# Side-chain swaps in a minibinder against a GNAT-family acetyltransferase

The target was a putative GNAT-family acetyltransferase from Rhodospirillales.

Target sequence: MNSASTLPFLSHRPLADGDIPTICGFPRSAEELYFLFPRAVWPLTADQVRATLGTRRDPTVVTLSENGRDRVVGYANYATFEDGRTASIGNVSVDPALRRRGIAEYLVRTMIGRAFDHHRLPELTLYCFNTNTPALLLYAKLGLTPIALETRVTPWGEPIALFKLRMDRASWHSVSRIAA

Starting minibinder: GKLTKKEQKGLEIFKPGLRKEIQKFKDYRAAGDEDAAQEQKNNVKALVEVFVFHFRKSKSAMAQLRELEKEVD

Structure prediction before any mutation:
């Protein structure tokens, strides 16, 4: 199923506490967890997710409707939020069984659109590790561009880079013609 | 020009991922999947543009990434 054929069945809503166990299952390994929730400790637990909610804004889930049932398939939040100035999208995660079906794009477009159209921010940022090629390609497609880079060492001893990517509101309006 | 130690360490961070994506392109082309090969070529080029950001002040480091990019031309 390509992204266009999945889009009519996707919706988004605020995170409910009952969604959290499903989200905890999205990372399939300690390595994946580091890329999605870099401050978490494997395995991802509901308590760890709840602990982040005190400092994060607009925790949002994406649901996929199949046969009258909704399945939680994506999650993100704003890791930082500075009213009138900027926000940073964080914890972008998708059910690994449904990757490459347009869910990540729907999720990220939802968070971008809310930041620019509802919160009326002039800019938006996010962070992405250099090894997450599908995400980097998605973000470039959406008009995000790198503005900073930080080098780190992974918990398993490998050097890695973390890009900070940015988009302004004018860029969003030029690429936002796909219906929510 | 010569690479500094910092630039060389940076290239060691980015090159393995770039080579992996280039190899996918070569695999698609060898399989005769022209549409997948073209899509993968576009992916490699987009990835190079993201990676050269780090080396934007180093012609030598950017040239190394651009040379790898030519493998999908």
């Amino acid at each position: 199923m390509n992204s266009a054929s999945t889009l009519p069945f996707l919706s988004h809503r605020p995170l409910a506490d009952g969604d959290i166990p499903t989200i905890c299952g999205f990372p399939r390994s300690a390595e994946e967890l580091y890329f999605l929730f870099p401050r978490a400790v494997w395995p991802l637990t509901a308590d760890q997710v709840r602990a982040t909610l005190g400092t994060r804004r607009d925790p949002t889930v994406v649901t996929l409707s199949e046969n009258g049932r909704d399945r939680v398939v994506g999650y993100a939040n704003y890791a930082t939020f500075e009213d009138g100035r900027t926000a940073s999208i964080g914890n972008v995660s998708v059910d690994p069984a449904l990757r490459r079906r347009g869910i990540a794009e729907y999720l990220v477009r939802t968070m971008i659109g809310r930041a620019f159209d509802h919160h009326r921010l002039p800019e938006l940022t996010l962070y992405c590790f250099n090894t997450n090629t599908p995400a980097l390609l998605l973000y470039a497609k959406l008009g995000l561009t790198p503005i900073a880079l930080e080098t780190r060492v992974t918990p398993w001893g490998e050097p890695i880079a973390l890009f900070k990517l940015r988009m302004d509101r004018a860029s969003w309006h030029s690429v936002s013609r796909i219906a929510a | 020009g010569k690479l500094t130690k910092k630039e060389q360490k940076g290239l060691e961070i980015f090159k393995p991922g770039l080579r992996k994506e280039i190899q996918k392109f070569k695999d698609y082309r060898a399989a005769g999947d022209e549409d997948a090969a073209q899509e993968q070529k576009n992916n490699v080029k987009a990835l190079v543009e993201v990676f050269v950001f780090h080396f934007r002040k180093s012609k030598s480091a950017m040239a190394q990434l651009r040379e790898l990019e030519k493998e999908v031309d």

Every structure and every verdict on binding here came from computation, not from measurement.

## L47F and H54L

The first mutant changed two residues on the binder's second helix: L47, which rested against target T133 and L136, and H54, which lay against target L149. Predicted affinity fell. The model could not place the mutant reliably, so there were no new contacts to examine, and the pair alone could not show which swap was responsible. The starting design remained the parent, the best design so far and the basis for the next mutant.

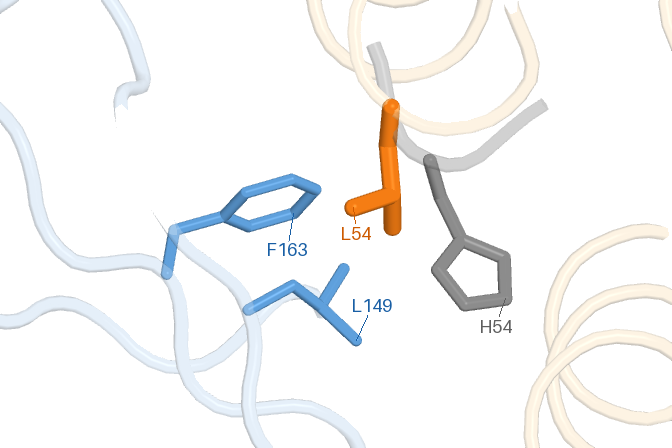
H54L laid onto the parent's pose, with the old side chain in gray, the new one in orange, and target L149 and F163 in blue. The close-ups each come from a single predicted structure, whose polar contacts are dashed; the discussion ignores those that don't recur across predictions.

## F14Y and E21S

On the binder's first helix, F14 touched target N130, L149, A161 and F163, while E21 touched target T133. Swapping them for tyrosine and serine made the modelled interaction much weaker, and no trustworthy pose emerged. Tyrosine's hydroxyl may have been costly to bury among mostly nonpolar neighbors, or serine may have been too short to reach T133. Neither swap was kept.

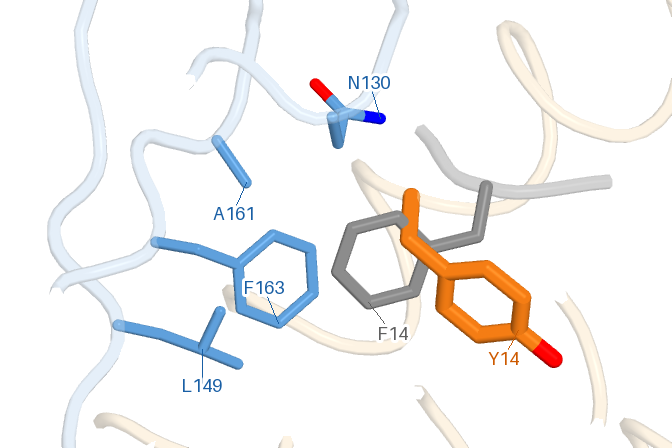
F14Y beside target N130, L149, A161 and F163.

## N43L

Binder N43, on the second helix, leaned on target L137 and was replaced by leucine, which is similar in size but nonpolar. The mutant was a far poorer predicted binder and was dropped. Its placement was uncertain, so contacts could not explain the loss. Perhaps the asparagine amide suited a partly exposed site: a hydrophobic neighbor does not always call for a hydrophobic partner.

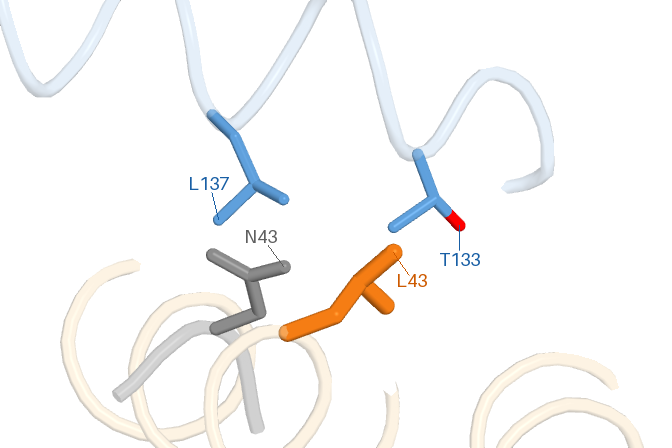
N43L with target T133 and L137.

## L47F

Here phenylalanine alone replaced binder L47, the residue against target T133 and L136. The mutant was less likely to bind, by the model, and had no dependable pose, so the parent stayed. This swap was therefore harmful even without H54L. A rigid aromatic ring probably fitted the surface of the target helix less well than leucine did.

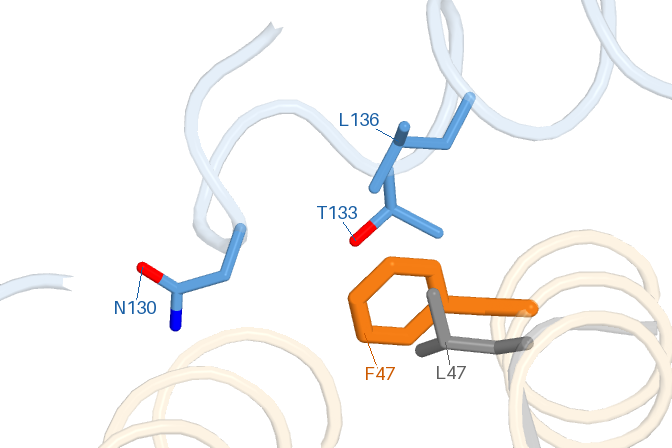
L47F near target N130, T133 and L136.

## F51T and F53Y

Two phenylalanines on the binder's second helix changed together: F51, which met target F163, became threonine, and F53, which met target P146, became tyrosine. The modelled interaction got weaker, and the parent was retained. No reliable complex was available to show why. Both swaps brought hydroxyl groups to nonpolar contacts, and threonine also gave up much of the ring's surface, so either could have contributed.

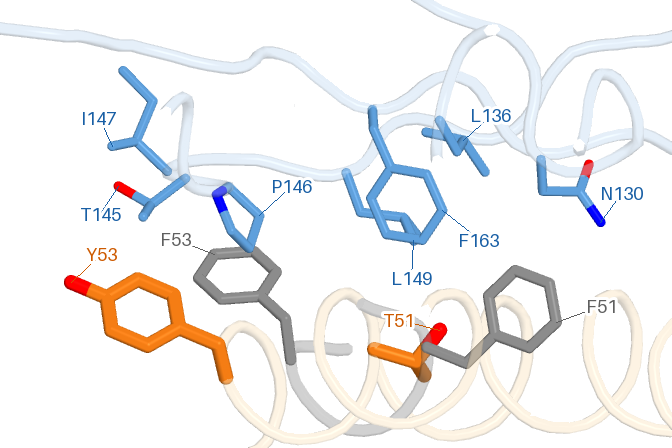
F51T and F53Y among target residues including L136, P146 and F163.

## P16K

Binder P16 sat within the first helix and made no consistent contact with the target. When it became lysine, predicted affinity rose sharply, and this mutant became the parent.

K16 made no consistent contact either, but the interface changed elsewhere. Binder E39 formed a salt bridge with target R100, binder L47 reached target L137, and binder V50 reached target A140. Meanwhile, binder F14 lost touch with target N130, L149 and A161. The benefit was probably indirect. Proline lacks the backbone NH needed for helical hydrogen bonding and often bends a helix, so replacing it may have steadied the fold that presented the binding residues.

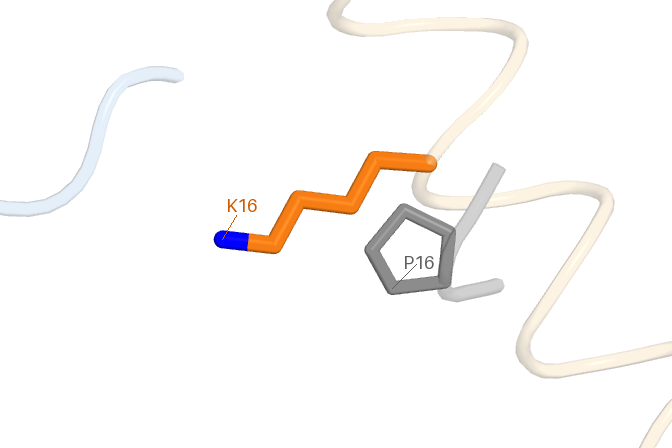
P16K, with no target residue near enough to be drawn.

## A46G and V50I

On the second helix, binder A46, which only grazed target L137, became glycine, and binder V50, which rested on target A140, became isoleucine. The result was a better predicted binder, and both swaps were carried forward.

G46 still only brushed L137, whereas I50 nestled among target L136, L137, A140 and P146. Binder F14 recovered target N130, L149 and A161, although binder E21, L47 and F51 lost contact with target T133, L137 and L136, respectively. Isoleucine's extra carbon plausibly filled a hydrophobic hollow more completely. Glycine may also have allowed a closer approach, and neither swap was tested alone.

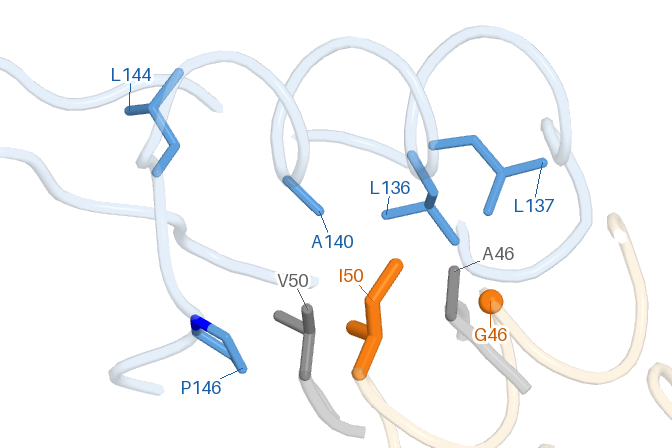
A46G and V50I with target L136, L137, A140, L144 and P146.

## L47H

In the new parent, binder L47 lay against target T133 and L136. Histidine in its place made the design far less likely to bind, by the model, and was not kept.

The binder shifted on the target. H47 now lay against target L149 and E150 and hydrogen-bonded to target T151, and binder F51 picked up target N130. However, binder N43 left target L137, and binder I50 left target A140 and P146. The polar ring probably suited leucine's site poorly, and a new hydrogen bond apparently could not repay the lost packing.

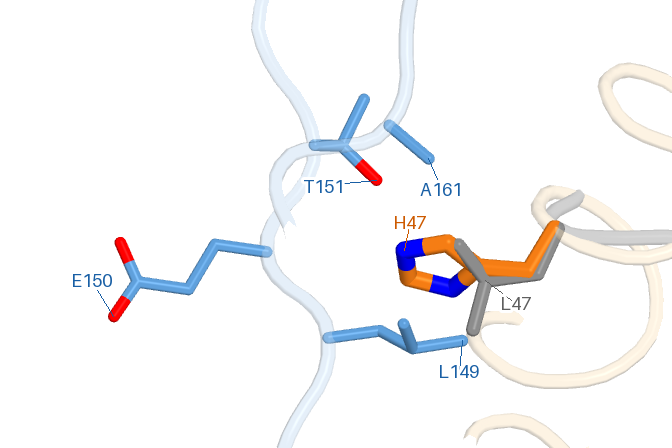
L47H, with the parent laid onto the new pose, beside target L149, E150, T151 and A161.

## I13F and I50L

Binder I13, on the first helix, contacted target T151, P159, I160 and A161, while binder I50 sat among target L136, L137, A140 and P146. They became phenylalanine and leucine. Predicted affinity fell steeply, leaving the parent in place, and the model settled on no convincing pose. A ring may have been too bulky against the target's strands. Alternatively, leucine, which branches farther from the backbone than valine or isoleucine, may have had an unsuitable shape for position 50.

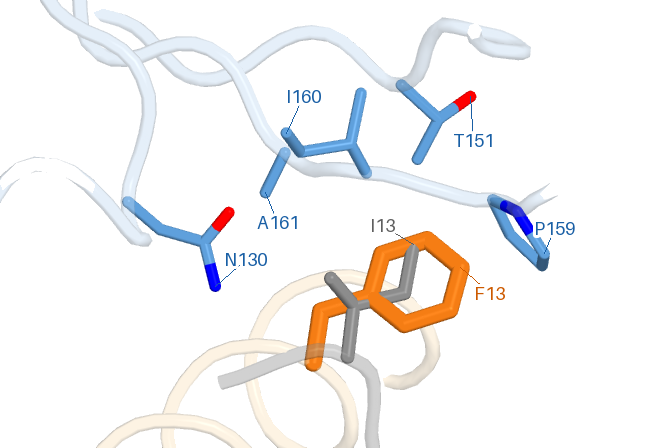
I13F with target N130, T151, P159, I160 and A161.

## F51W

Binder F51, in contact with target F163, was enlarged to tryptophan. This gave a poorer predicted binder, so phenylalanine stayed. W51 still met F163 and gained no other partner, which left the loss unexplained by contacts. Taken with the earlier mutant containing F51T, the result hinted that a medium-sized, wholly nonpolar ring suited this position.

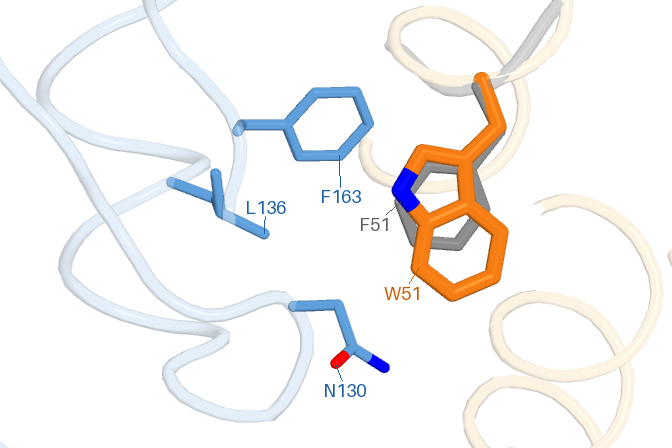
F51W beside target N130, L136 and F163.

## E39R and L47V

Binder E39, the second-helix partner in the salt bridge to target R100, became arginine, and binder L47, against target T133 and L136, became valine. The modelled interaction weakened, and both swaps were discarded.

R39 now put a positive charge close to the positive R100. V47 kept target T133 but touched L137 in place of L136. Charge repulsion and valine's shorter reach were both plausible costs, though this mutant could not separate them.

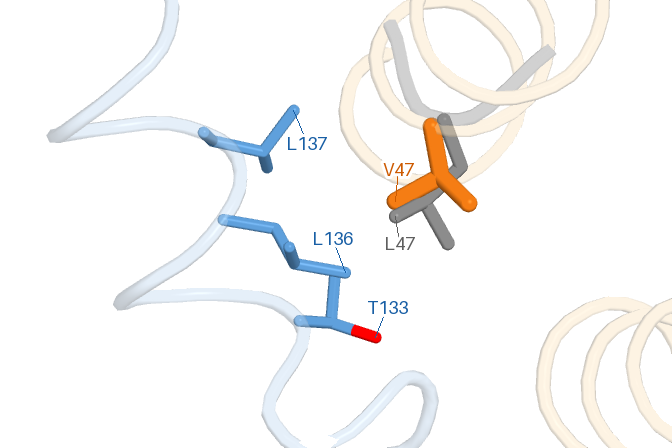
L47V with target T133, L136 and L137.

## N43G and L47A

Binder N43, on target L137, was trimmed to glycine, and binder L47, on target T133 and L136, was trimmed to alanine. By the model, binding became much less likely, and the parent was unchanged.

The binder adopted a different pose, with G43 only skimming target A140 and K141, and A47 only skimming target L137 and A140. These binder positions lay about one helical turn apart, so shrinking both probably removed a ridge that had seated the binder against the target helix.

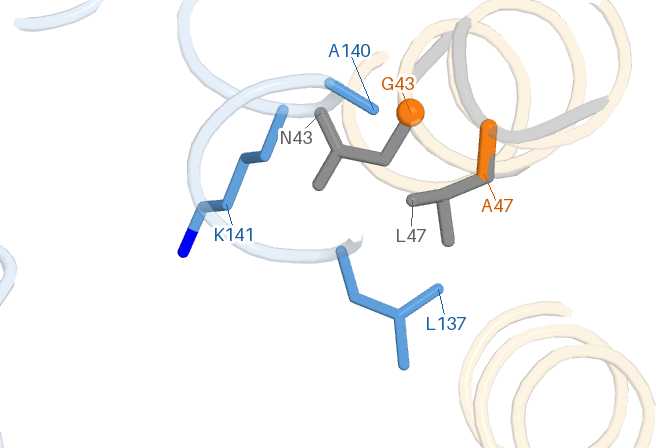
N43G and L47A, with the parent laid onto the new pose, near target L137, A140 and K141.

## K20H and F53W

Binder K20, on the first helix, had no lasting contact with the target, while binder F53 covered target T145 and P146. With histidine and tryptophan in their places, predicted affinity dropped a long way, and the mutant was set aside.

H20 also lacked a lasting contact, and W53 covered the same residues as F53, so the contacts offered no explanation. The larger ring may have fitted awkwardly, or histidine, a poorer helix former than lysine, may have loosened the first helix.

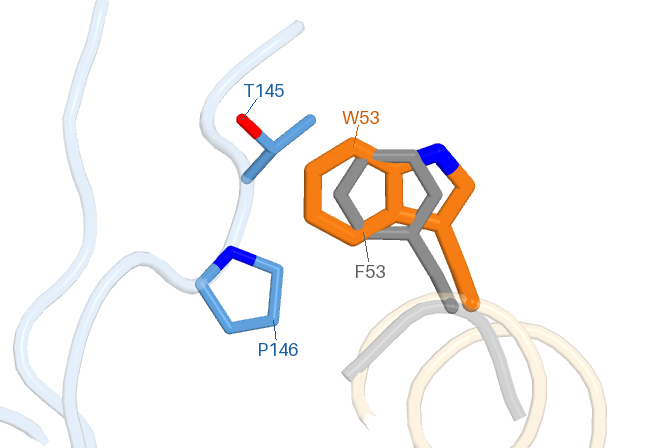
F53W against target T145 and P146.

## K9E and D35E

Binder K9, on the first helix, lightly touched target T151, and binder D35, on the second, had no regular target partner. Both became glutamate. Predicted affinity stayed about level, and the parent was kept. Neither glutamate made a persistent contact with the target, suggesting that these positions were peripheral, enough so at position 9 to tolerate a charge reversal.

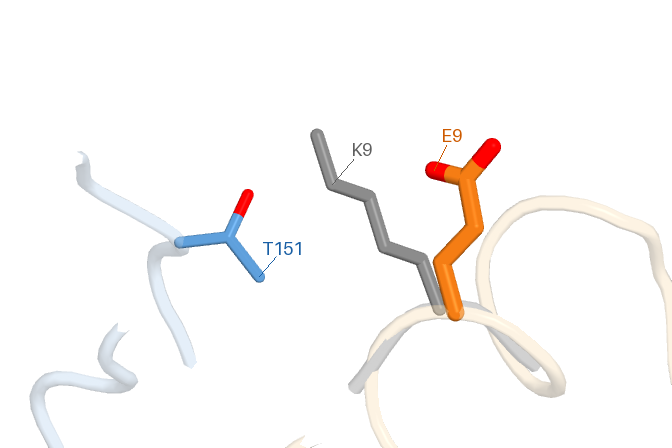
K9E near target T151.

## F14L and H54F

Binder F14, which touched target N130, L149, A161 and F163, became leucine. Binder H54, which touched target P146, A148 and F163, became phenylalanine. The modelled interaction got stronger, and both swaps were kept.

L14 gave up A161 but held the other contacts. F54 retained histidine's partners and added target I147 and L149, while binder L47 regained target L137. A nonpolar ring likely matched this hydrophobic strand surface better than histidine had. Because both binder positions touched target L149 and F163, the smaller L14 may also have made room for F54, so the credit belonged to the pair.

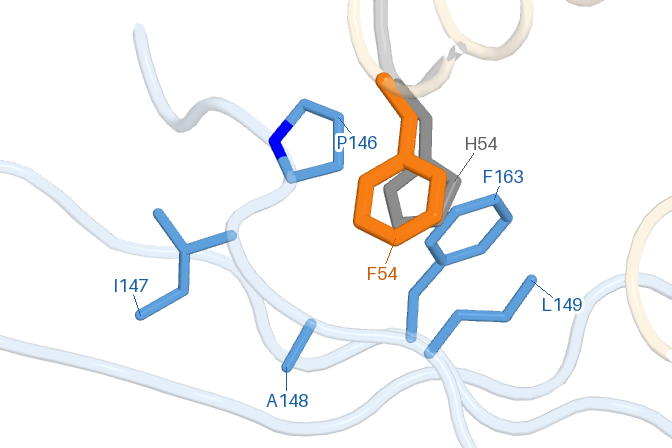
H54F against target P146, I147, A148, L149 and F163.

## What this target wants from a binder

The best design overall carried F14L, P16K, A46G, V50I and H54F. It was a far better predicted binder than the start, and its interface was modelled with confidence.

Final minibinder: GKLTKKEQKGLEILKKGLRKEIQKFKDYRAAGDEDAAQEQKNNVKGLVEIFVFFFRKSKSAMAQLRELEKEVD

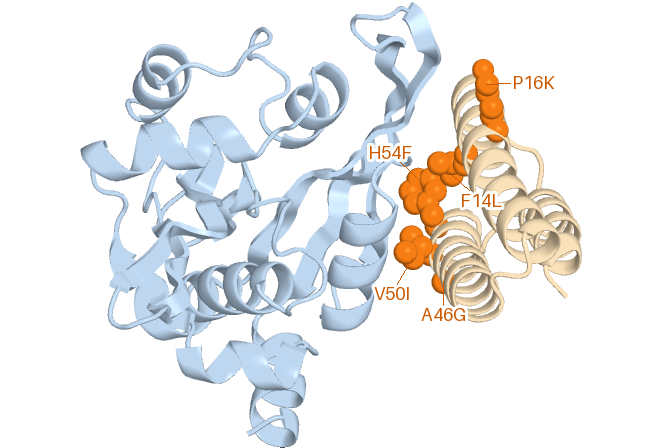
The whole final complex, with the target in pale blue, the binder in pale orange, and side chains that differ from the start as orange spheres.

The predictions favored closely fitted, mostly nonpolar side chains over two neighboring parts of the target. Against the target helix bearing T133, L136, L137 and A140, they favored binder L47 and I50, with the polar N43 alongside. Against the target's strands, they favored aliphatic I13 and L14 from the binder's first helix and aromatic F51, F53 and F54 from its second, covering the surface around target P146, L149, A161 and F163. An acidic residue at binder position 39 complemented target R100. Away from the contacts, the model strongly preferred helix-friendly lysine to proline at position 16.

The clearest things to avoid, each isolated by a single swap, were proline at binder position 16, leucine at 43, phenylalanine or histidine at 47, and tryptophan at 51. Paired swaps gave less certain warnings against shrinking positions 43 and 47, enlarging 13 or 53, putting leucine at 50, adding hydroxyls to the hydrophobic contacts, and facing target R100 with a positive charge. Extra bulk or hydrophobicity alone was no guide to predicted affinity, which seemed to depend on the shape of each side chain and on the helices that held it in place.